# Substitutions in a nanobody against pseudouridylate synthase

A lone histidine sits among the strands of this site on pseudouridylate synthase from Paucilactobacillus, sharing the surface with isoleucines, valines and several acidic residues. The binder is a 116-residue nanobody. All structures and binding effects described here are computed, and none is measured in a laboratory.

Target sequence: MKMIIDKFLHDQQVGSRSEIHDLIKQRRIQMDGQKVKSFKLSVNPQVNHVTVDGQLISGQQDYYYVLNKPAGVITATKDTHNKTVMDLINEPDRRDDLFPVGRLDKDTTGVLLIMNDGKLSHQLVSPKQHAEKIYHAELTANLSEDDLRQLIDGVTLKDGTFVQADGADMISSQPPVVELAIHEGKYHQIKRMIGYLGQKVVRLNRVSFAGINVSGLNPGEYRELTEQELSSIK

Starting nanobody: QLQLVESGGGLVQAGGSLRLSCTASGSTGSAGWFRQGPGKEREFVAYILRFGGFTYYADSVKGRFTISRDNAKNTLYLQMNSLKSEDTAVYYCAAYDLDSPFELVWGKGTRVTVSS

Computed backbone of the complex, before any changes:
Amino acid sequence: MKMIIDKFLHDQQVGSRSEIHDLIKQRRIQMDGQKVKSFKLSVNPQVNHVTVDGQLISGQQDYYYVLNKPAGVITATKDTHNKTVMDLINEPDRRDDLFPVGRLDKDTTGVLLIMNDGKLSHQLVSPKQHAEKIYHAELTANLSEDDLRQLIDGVTLKDGTFVQADGADMISSQPPVVELAIHEGKYHQIKRMIGYLGQKVVRLNRVSFAGINVSGLNPGEYRELTEQELSSIK
Amino acid sequence: QLQLVESGGGLVQAGGSLRLSCTASGSTGSAGWFRQGPGKEREFVAYILRFGGFTYYADSVKGRFTISRDNAKNTLYLQMNSLKSEDTAVYYCAAYDLDSPFELVWGKGTRVTVSS
């Protein structure tokens, strides 16, 4: 994908557009061993080798992170009143075009993907694409086998919305914890399904998204997706 | 402390089959298999809920691999059919401890080599 060199260097965090223009004027930028003289030079980041003061600039255009989302942080790109998941990305890794994949509520924790790939993000959150999510929900009381069957068979909420789990098992009785497999992403689906059964969700943790987990990450930490993880979701 | 021990790895010809086992020292919640190929990072293969009502597979293994479990024996299985050279990896089982349901525990792995 070709782009103009000042945009490329700006996107790669080299500096402001004016700072980049100064670097070009000073002949401090080279492409494929030739000094860049034009602000409008076309660059293919996948092919051309661009240096600033002899340091190779990354051609990486697509970024994919997984965050172990902590409680108390909202899933948004910006907010004037609340800390967002984007505030957890360290400055060297920030990009203006990054966004979270789907939403986790403020008090929900666990796996959240963050990327700048809009097509992939749209695919992952679509129920028809079957991106499976696994949650652990701590409840106010244990669910009966009939309760679990209702979650799997599906329930119609008061607003007429039908919601359904792909699988549901109690994995702990003290504290009560249900494990839920869900490919849907309807508004507050898990809390509302549990509420239908007369229970409340005390804590909610997304432990897996399309087979991706956050084992080895503390709350608030993130990492790049591995090549294997990225390949598995594309 | 929950402990997981994989077994059943070995050398197999392409197109062949292997069955991996993972024996747990106690009861587990949901469990799964991951693998790490030469020079690669660990990747998801399959998982199964505690009572086996739901399974989920990576696209690369769908239709060829089957995850199952026998809770009476505290054992998780991976039946691998139609093996390809790309399936060469160290296979790890992972499971949630029922006493610590938010914590994923890993085995030490078993090596599978698929010769062409």
């Amino acid at each position: 994908m070709k782009m103009i060199i000042d945009k490329f260097l700006h996107d790669q965090q080299v500096g402001s557009r004016s700072e980049i223009h100064d670097l070009i004027k000073q002949r401090r930028i080279q492409m494929d061993g030739q000094k860049v003289k034009s602000f409008k030079l076309s660059v293919n980041p996948q092919v051309n080798h661009v240096t600033v003061d002899g340091q190779l600039i990354s051609g990486q255009q697509d970024y994919y992170y997984v965050l172990n989302k902590p409680a108390g942080v909202i899933t948004a790109t910006k907010d004037t009143h609340n800390k967002t998941v984007m505030d957890l990305i360290n400055e060297p890794d920030r990009r203006d075009d990054l966004f979270p994949v789907g939403r986790l509520d403020k008090d929900t924790t666990g796996v959240l993907l963050i990327m700048n790939d809009g097509k992939l993000s749209h695919q992952l959150v679509s129920p028809k694409q079957h991106a499976e999510k696994i949650y652990h929900a701590e409840l106010t009381a244990n669910l009966s086998e009939d309760d679990l069957r209702q979650l799997i068979d599906g329930v119609t909420l008061k607003d007429g919305t039908f919601v359904q789990a792909d699988g549901a098992d109690m994995i702990s009785s003290q504290p009560p914890v249900v494990e839920l497999a869900i490919h849907e992403g309807k508004y507050h689906q898990i809390k509302r399904m549990i509420g239908y059964l007369g229970q409340k969700v005390v804590r909610l943790n997304r432990v897996s998204f399309a087979g991706i987990n956050v084992s080895g990450l503390n709350p608030g930490e993130y990492r790049e997706l591995t090549e294997q993880e990225l390949s598995s979701i594309k | 402390q929950l402990q997981l021990v994989e077994s059943g790895g070995g050398l197999v010809q392409a197109g062949g089959s292997l069955r991996l086992s993972c024996t747990a020292s106690g009861s587990t919640g949901s469990a799964g298999w991951f693998r790490q190929g030469p020079g690669k990072e660990r990747e998801f293969v399959a998982y199964i809920l505690r009572f086996g009502g739901f399974t989920y597979y990576a696209d690369s293994v769908k239709g060829r691999f089957t995850i199952s479990r026998d809770n009476a024996k505290n054992t998780l299985y991976l039946q691998m059919n139609s093996l390809k050279s790309e399936d060469t990896a160290v296979y790890y089982c992972a499971a949630y401890d029922l006493d610590s349901p938010f914590e994923l525990v890993w085995g030490k792995g078993t090596r599978v080599t698929v010769s062409s």

Numbering runs sequentially along each chain, with no antibody scheme. Substituted residues are always the binder's, and the residues they touch are the target's. Each candidate is built from and compared with the incumbent, the best design so far.

## L49→G, Y96→F and L104→R

L49 rests on target G167 and E179, Y96 lies against H136 and V207, and L104 grazes N213 and S215. Would you agree that L49→G, Y96→F and L104→R make a better binder?

No, predicted binding is far worse. No reliable pose emerges, so contacts cannot say why, though glycine may leave a hollow where leucine lay.

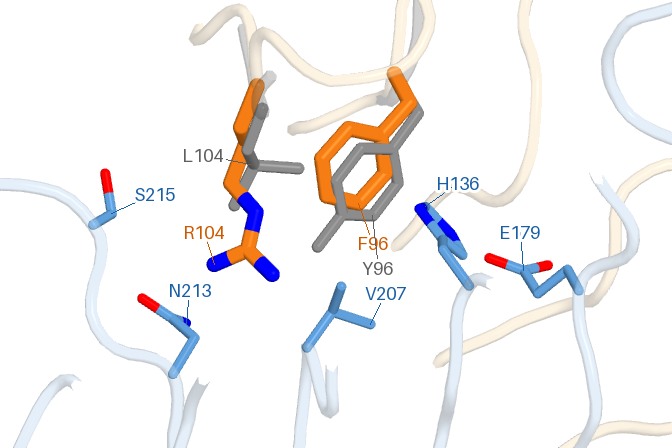
Y96→F and L104→R overlaid on the incumbent's pose, with old side chains gray, new ones orange, and target H136, V207, N213 and S215 blue. In every panel, a dashed line is a polar contact in that particular model; the text goes by what most predictions agree on, which may be fewer bonds.

## S30→R, F51→S and F54→G

S30 hydrogen-bonds to target E179, F51 meets D169 through packing and a backbone hydrogen bond, and F54 covers E132, D166 and A181. Would you expect S30→R, F51→S and F54→G to loosen the hold?

Yes, the predicted hold loosens greatly, and the binder's position becomes uncertain. Losing two aromatic rings may cost more than arginine can recover near an acid.

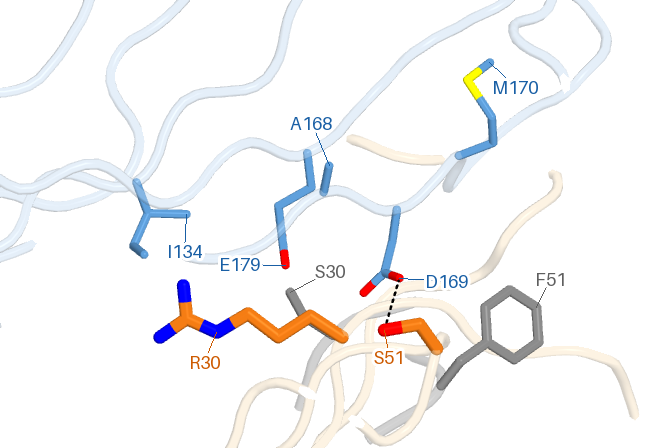
S30→R and F51→S beside target A168, D169 and E179.

## Y96→W, L98→H and P101→G

Y96 touches target H136 and V207, and L98 touches I171. P101 leans on V177 while its backbone hydrogen-bonds to H136. If we introduce Y96→W, L98→H and P101→G, should the binder improve?

No, expect a steep decline. The complex cannot be modelled with confidence; perhaps glycine slackens the loop, or tryptophan crowds the target's histidine.

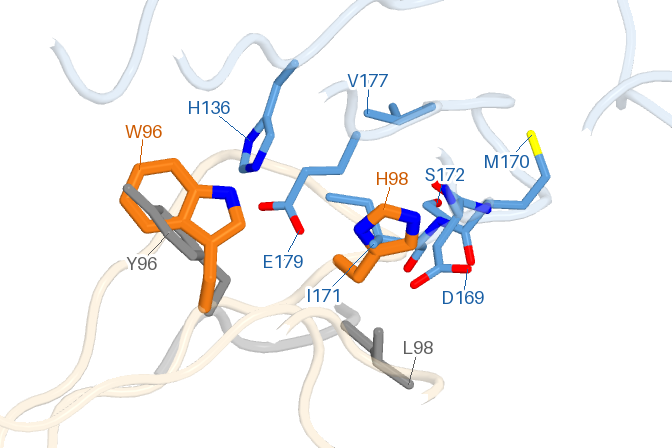
Y96→W and L98→H overlaid on the incumbent's pose near target H136, I171 and V177.

## F51→Y, L98→P and F102→W

F51 sits against target D169, L98 against I171, and F102 against H136, R203 and N205. Are F51→Y, L98→P and F102→W good or bad for binding?

Good, by prediction, and all three enter the incumbent. Y51 keeps the D169 contacts, P98 only brushes I171 and S172, and W102 adds E138 to its predecessor's partners. The broader ring plausibly covers more of the strands while proline steadies the loop, but neither effect is isolated.

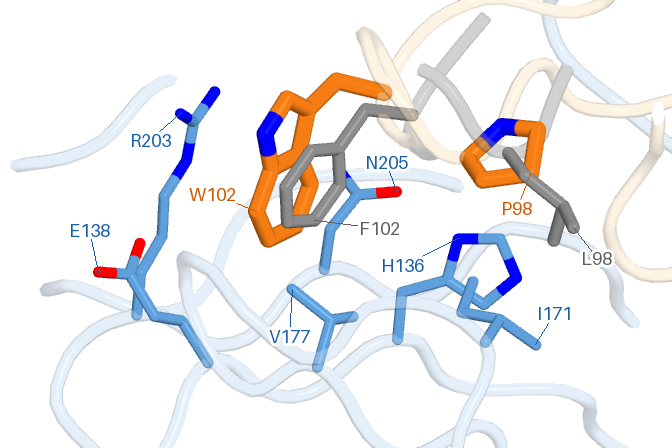
F102→W and L98→P with target H136, E138, I171, R203 and N205.

## R50→E, F54→N, W102→N and L104→S

R50 now lies on target I171 and hydrogen-bonds to its backbone. F54 covers E132, D166, G167 and A181, W102 covers the H136 patch, and L104 skims N213 and S215. Could you tell me whether R50→E, F54→N, W102→N and L104→S make binding tighter or looser?

Much looser, as computed, with no dependable pose. Two large rings are lost, and the new glutamate may be repelled by nearby target acids.

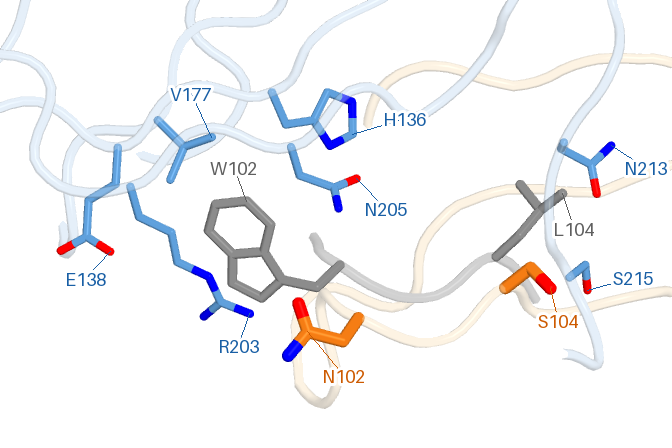
W102→N and L104→S overlaid on the incumbent's pose near target H136, E138, R203 and S215.

## Y51→F, P98→L and D99→S

Y51 holds target D169, P98 brushes I171 and S172, and D99 has no lasting partner. Do you agree that Y51→F, P98→L and D99→S beat the incumbent?

No, predicted binding is far worse. F51 keeps D169, L98 regains packing against I171, and S99 stays free. Binder S30 and Y96 gain hydrogen bonds, but P101 loses target V177 and W102 loses E138. The changes at 98 and 99 may shift the loop carrying those two residues.

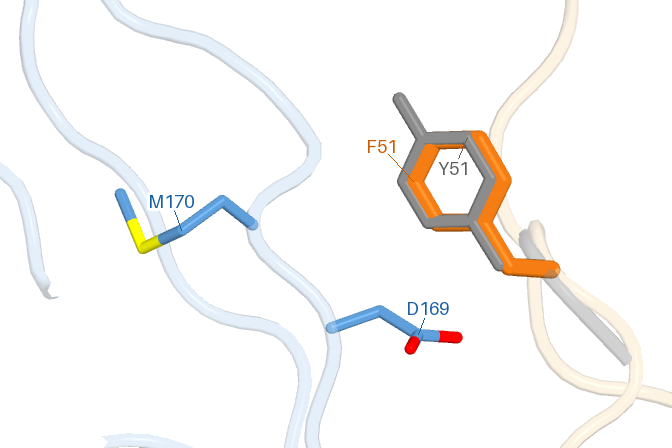
Y51→F beside target D169 and M170.

## G29→W, Y96→L and P101→W

G29 grazes target I171, Y96 meets H136 and V207, and P101 nestles against I171 and V177 while bonding to H136. Should G29→W, Y96→L and P101→W loosen the hold?

Yes, the modelled hold loosens sharply. No trustworthy pose shows the cause, but tryptophan may be too bulky for proline's niche.

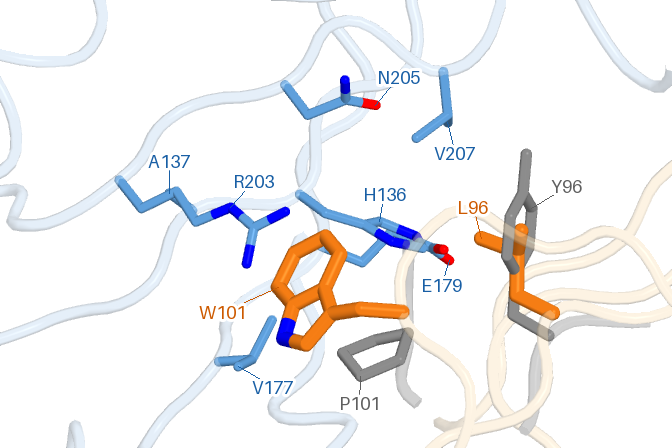
P101→W and Y96→L overlaid on the incumbent's pose near target H136, V177 and V207.

## Y47→L, Y56→F and Y96→E

Y47 rests on target I134, Y56 on E132 and A210, and Y96 on H136 and V207. Can we expect improvement from Y47→L, Y56→F and Y96→E?

No, a large decline is predicted, with no settled placement. One likely cost is putting a charge where a ring covered the target's histidine and valine.

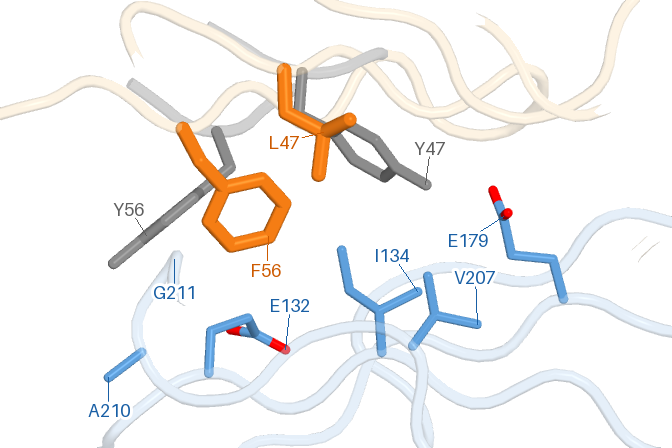
Y56→F and Y47→L with target E132, I134 and A210.

## R50→L, Y51→K, G52→A and P98→A

R50 bonds to the backbone of target I171, Y51 holds D169, G52 skims D169, and P98 skims I171 and S172. Are R50→L, Y51→K, G52→A and P98→A good or bad for binding?

Very bad, in the prediction. Yet L50, K51 and A52 all make backbone hydrogen bonds to D169, K51 forms a salt bridge with E145, and A98 keeps proline's light touch. These contacts do not explain the drop; lost loop rigidity might contribute.

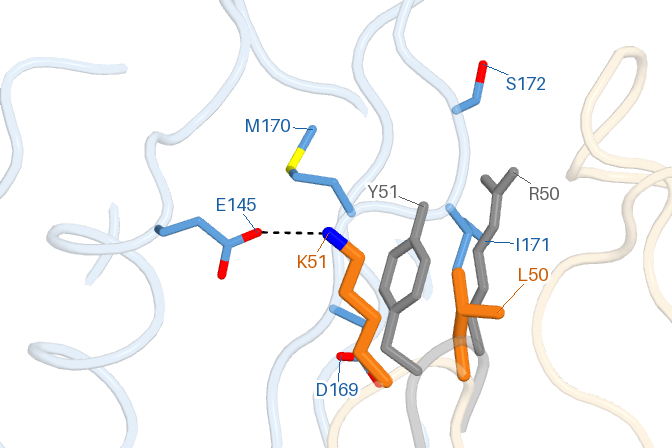
R50→L and Y51→K with target E145, D169 and I171.

## R50→F, Y56→I and P101→G

R50 engages target I171, Y56 touches E132 and A210, and P101 meets H136, I171 and V177. Would you say R50→F, Y56→I and P101→G bind more tightly or more loosely?

Far more loosely, by computation, and the pose is unresolved. Glycine at 101 again accompanies a loss, suggesting that proline's rigidity matters, though the other substitutions could be responsible.

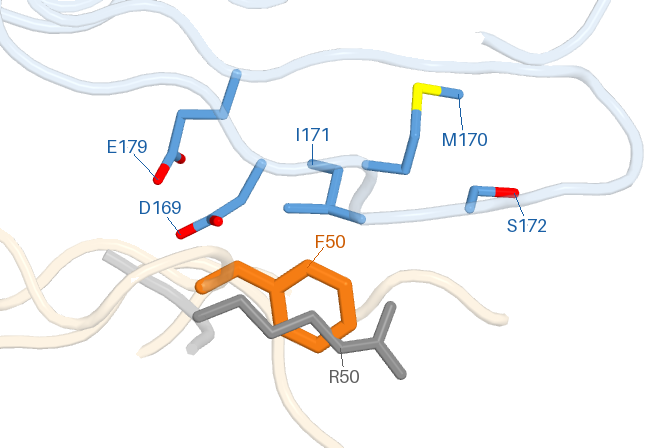
R50→F overlaid on the incumbent's pose near target D169, I171 and E179.

## R50→G, Y56→F and Y96→F

R50 bonds to target I171, Y56 lies on E132 and A210, and Y96 on H136 and V207. Would you agree that R50→G, Y56→F and Y96→F give a better binder?

No, predicted binding is about equal, so the incumbent stays. G50 only grazes D169, both phenylalanines keep the tyrosines' partners, and F56 adds I134. The arginine and both hydroxyls appear dispensable here, which points to L49→G or L104→R as the first candidate's problem.

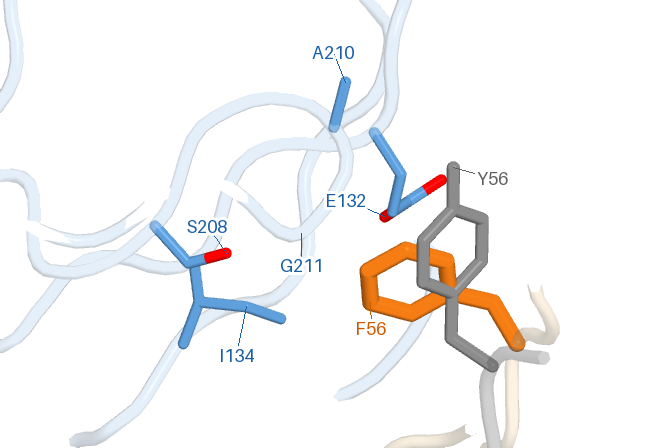
Y56→F with target E132, I134 and A210.

## Y51→W, Y56→L and Y96→W

Y51 contacts target D169, Y56 contacts E132 and A210, and Y96 contacts H136 and V207. Would you expect Y51→W, Y56→L and Y96→W to weaken the hold?

Yes, the predicted hold is much weaker, with no convincing pose. Position 56 may need its ring, or tryptophan may be too large at 51 or 96.

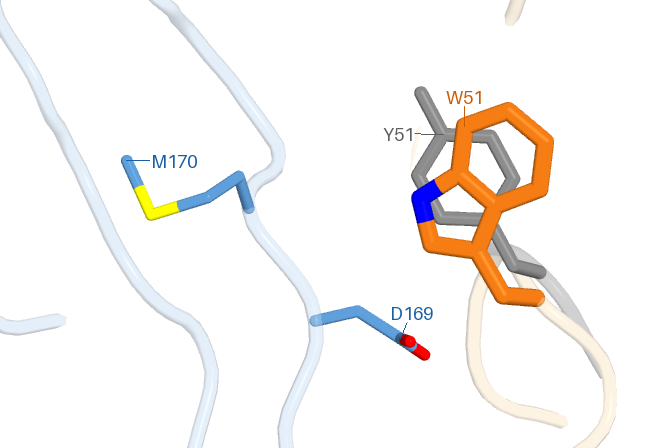
Y51→W beside target D169 and M170.

## Y47→V, R50→S, F54→E and Y56→H

Y47 covers target I134, R50 engages I171, F54 spans E132, D166, G167 and A181, and Y56 meets E132 and A210. With Y47→V, R50→S, F54→E and Y56→H, should the binder improve?

No, expect a severe decline. The pose is uncertain, but glutamate at 54 would probably face two target acids while giving up the ring's packing.

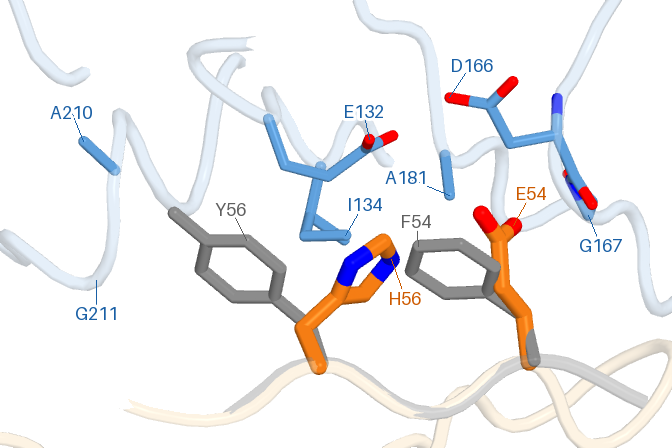
F54→E and Y56→H overlaid on the incumbent's pose near target E132, D166 and A210.

## L49→F, F54→Y, D99→A and S100→D

L49 touches target G167, D169 and E179, and F54 lies on the patch around E132 and D166. D99 and S100 lack regular partners. Are L49→F, F54→Y, D99→A and S100→D good or bad for binding?

Good, as modelled, and all four are carried forward. F49 extends its reach to I134, A168, L180 and A181, and Y54 adds a hydrogen bond to E132. A99 grazes P175, D100 stays free, and binder Y96 shifts from V207 to I171. Fuller packing and the new hydroxyl are plausible contributors.

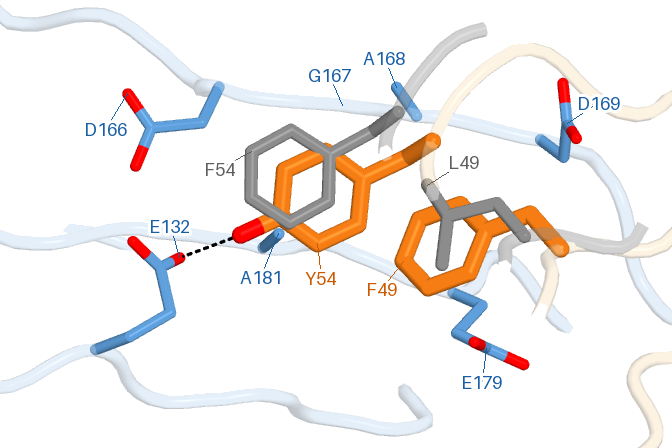
L49→F and F54→Y with target E132, G167, A168, E179 and A181.

## F49→L, Y51→F and W102→F

F49 spreads across the target strands around A168 and L180, Y51 holds D169, and W102 covers H136, E138, V177, R203 and N205. Can you tell me whether F49→L, Y51→F and W102→F tighten or loosen binding?

They loosen it greatly in the prediction. L49 reaches only G167 and E179, and F102 loses E138 and V177. Since F51 keeps its contacts, the smaller side chains at 49 and 102 are the likelier cause.

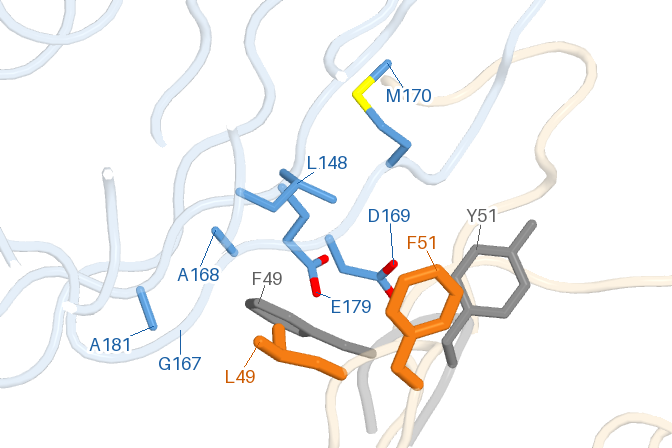
F49→L and Y51→F with target G167, D169 and E179.

## F49→K, Y51→V, Y96→E and A99→V

F49 covers the patch around target A168, Y51 meets D169, Y96 meets H136 and I171, and A99 brushes P175. Do you agree that F49→K, Y51→V, Y96→E and A99→V improve on the incumbent?

No, computed binding is far worse, and no reliable complex results. Burying charges in place of closely packed rings is probably costly, even for lysine near target acids.

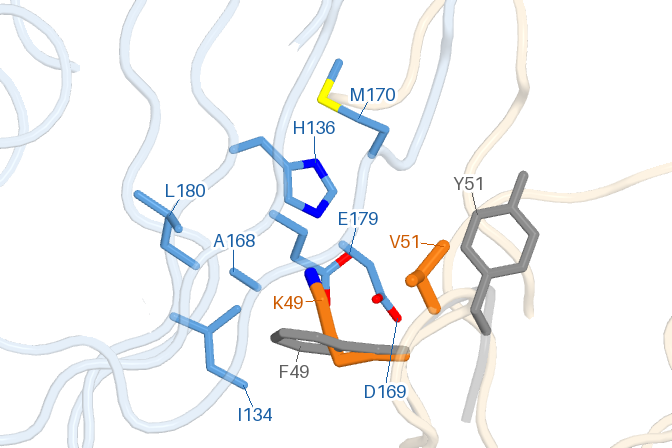
F49→K and Y51→V overlaid on the incumbent's pose near target I134, D169 and E179.

## A31→M, Y51→F and G53→S

A31 has no stable target contact, Y51 holds target D169, and G53 just reaches it. Would you expect A31→M, Y51→F and G53→S to loosen the hold?

No, the predicted hold tightens, and all three are kept. S53 hydrogen-bonds to the backbone of A168, and to D169 through both side chain and backbone. Binder G52 gains a backbone bond to D169, and Y56 reaches G211. With M31 finding no steady partner and F51 keeping the same contacts, serine's network is the likeliest explanation, though it is not tested alone.

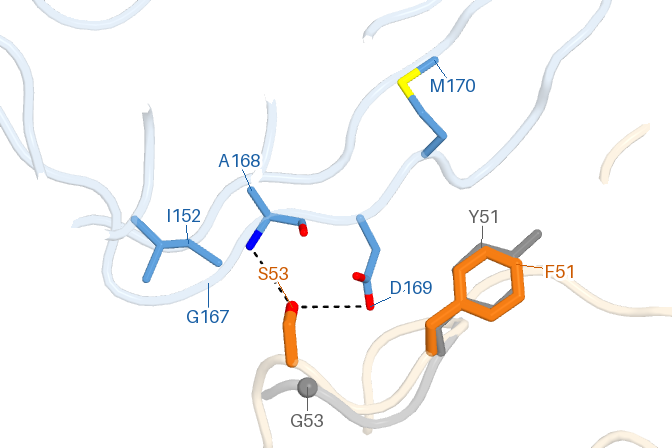
G53→S and Y51→F with target A168, D169 and M170.

## The resulting design

This last candidate is the best overall, with far better predicted binding than the start. It carries A31→M, L49→F, G53→S, F54→Y, L98→P, D99→A, S100→D and F102→W.

Final nanobody: QLQLVESGGGLVQAGGSLRLSCTASGSTGSMGWFRQGPGKEREFVAYIFRFGSYTYYADSVKGRFTISRDNAKNTLYLQMNSLKSEDTAVYYCAAYDPADPWELVWGKGTRVTVSS

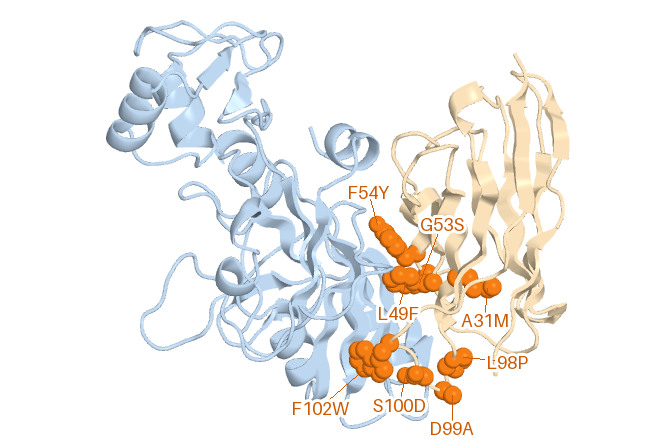
The whole final complex, with the target pale blue, the binder pale orange, and side chains that differ from the start as orange spheres.

## What does this target want from a binder?

The predictions favor aromatic side chains laid across the target's strands: phenylalanine at binder position 49 over the patch around A168, tryptophan at 102 by H136 and R203, and tyrosine at 54 bonding to E132. Tyrosine or phenylalanine appears to serve at 56 and 96, while Y47 covers target I134.

They also favor hydrogen bonds to target D169, from serine at 53 and the backbone at 51 to 53, along with prolines at 98 and 101 that probably hold their loop in shape.

The predictions disfavor candidates that shrink 49 or 102, put charges at 49, 54 or 96, enlarge 96 to tryptophan, or replace either proline. Because every candidate combines substitutions, each of these preferences remains an inference.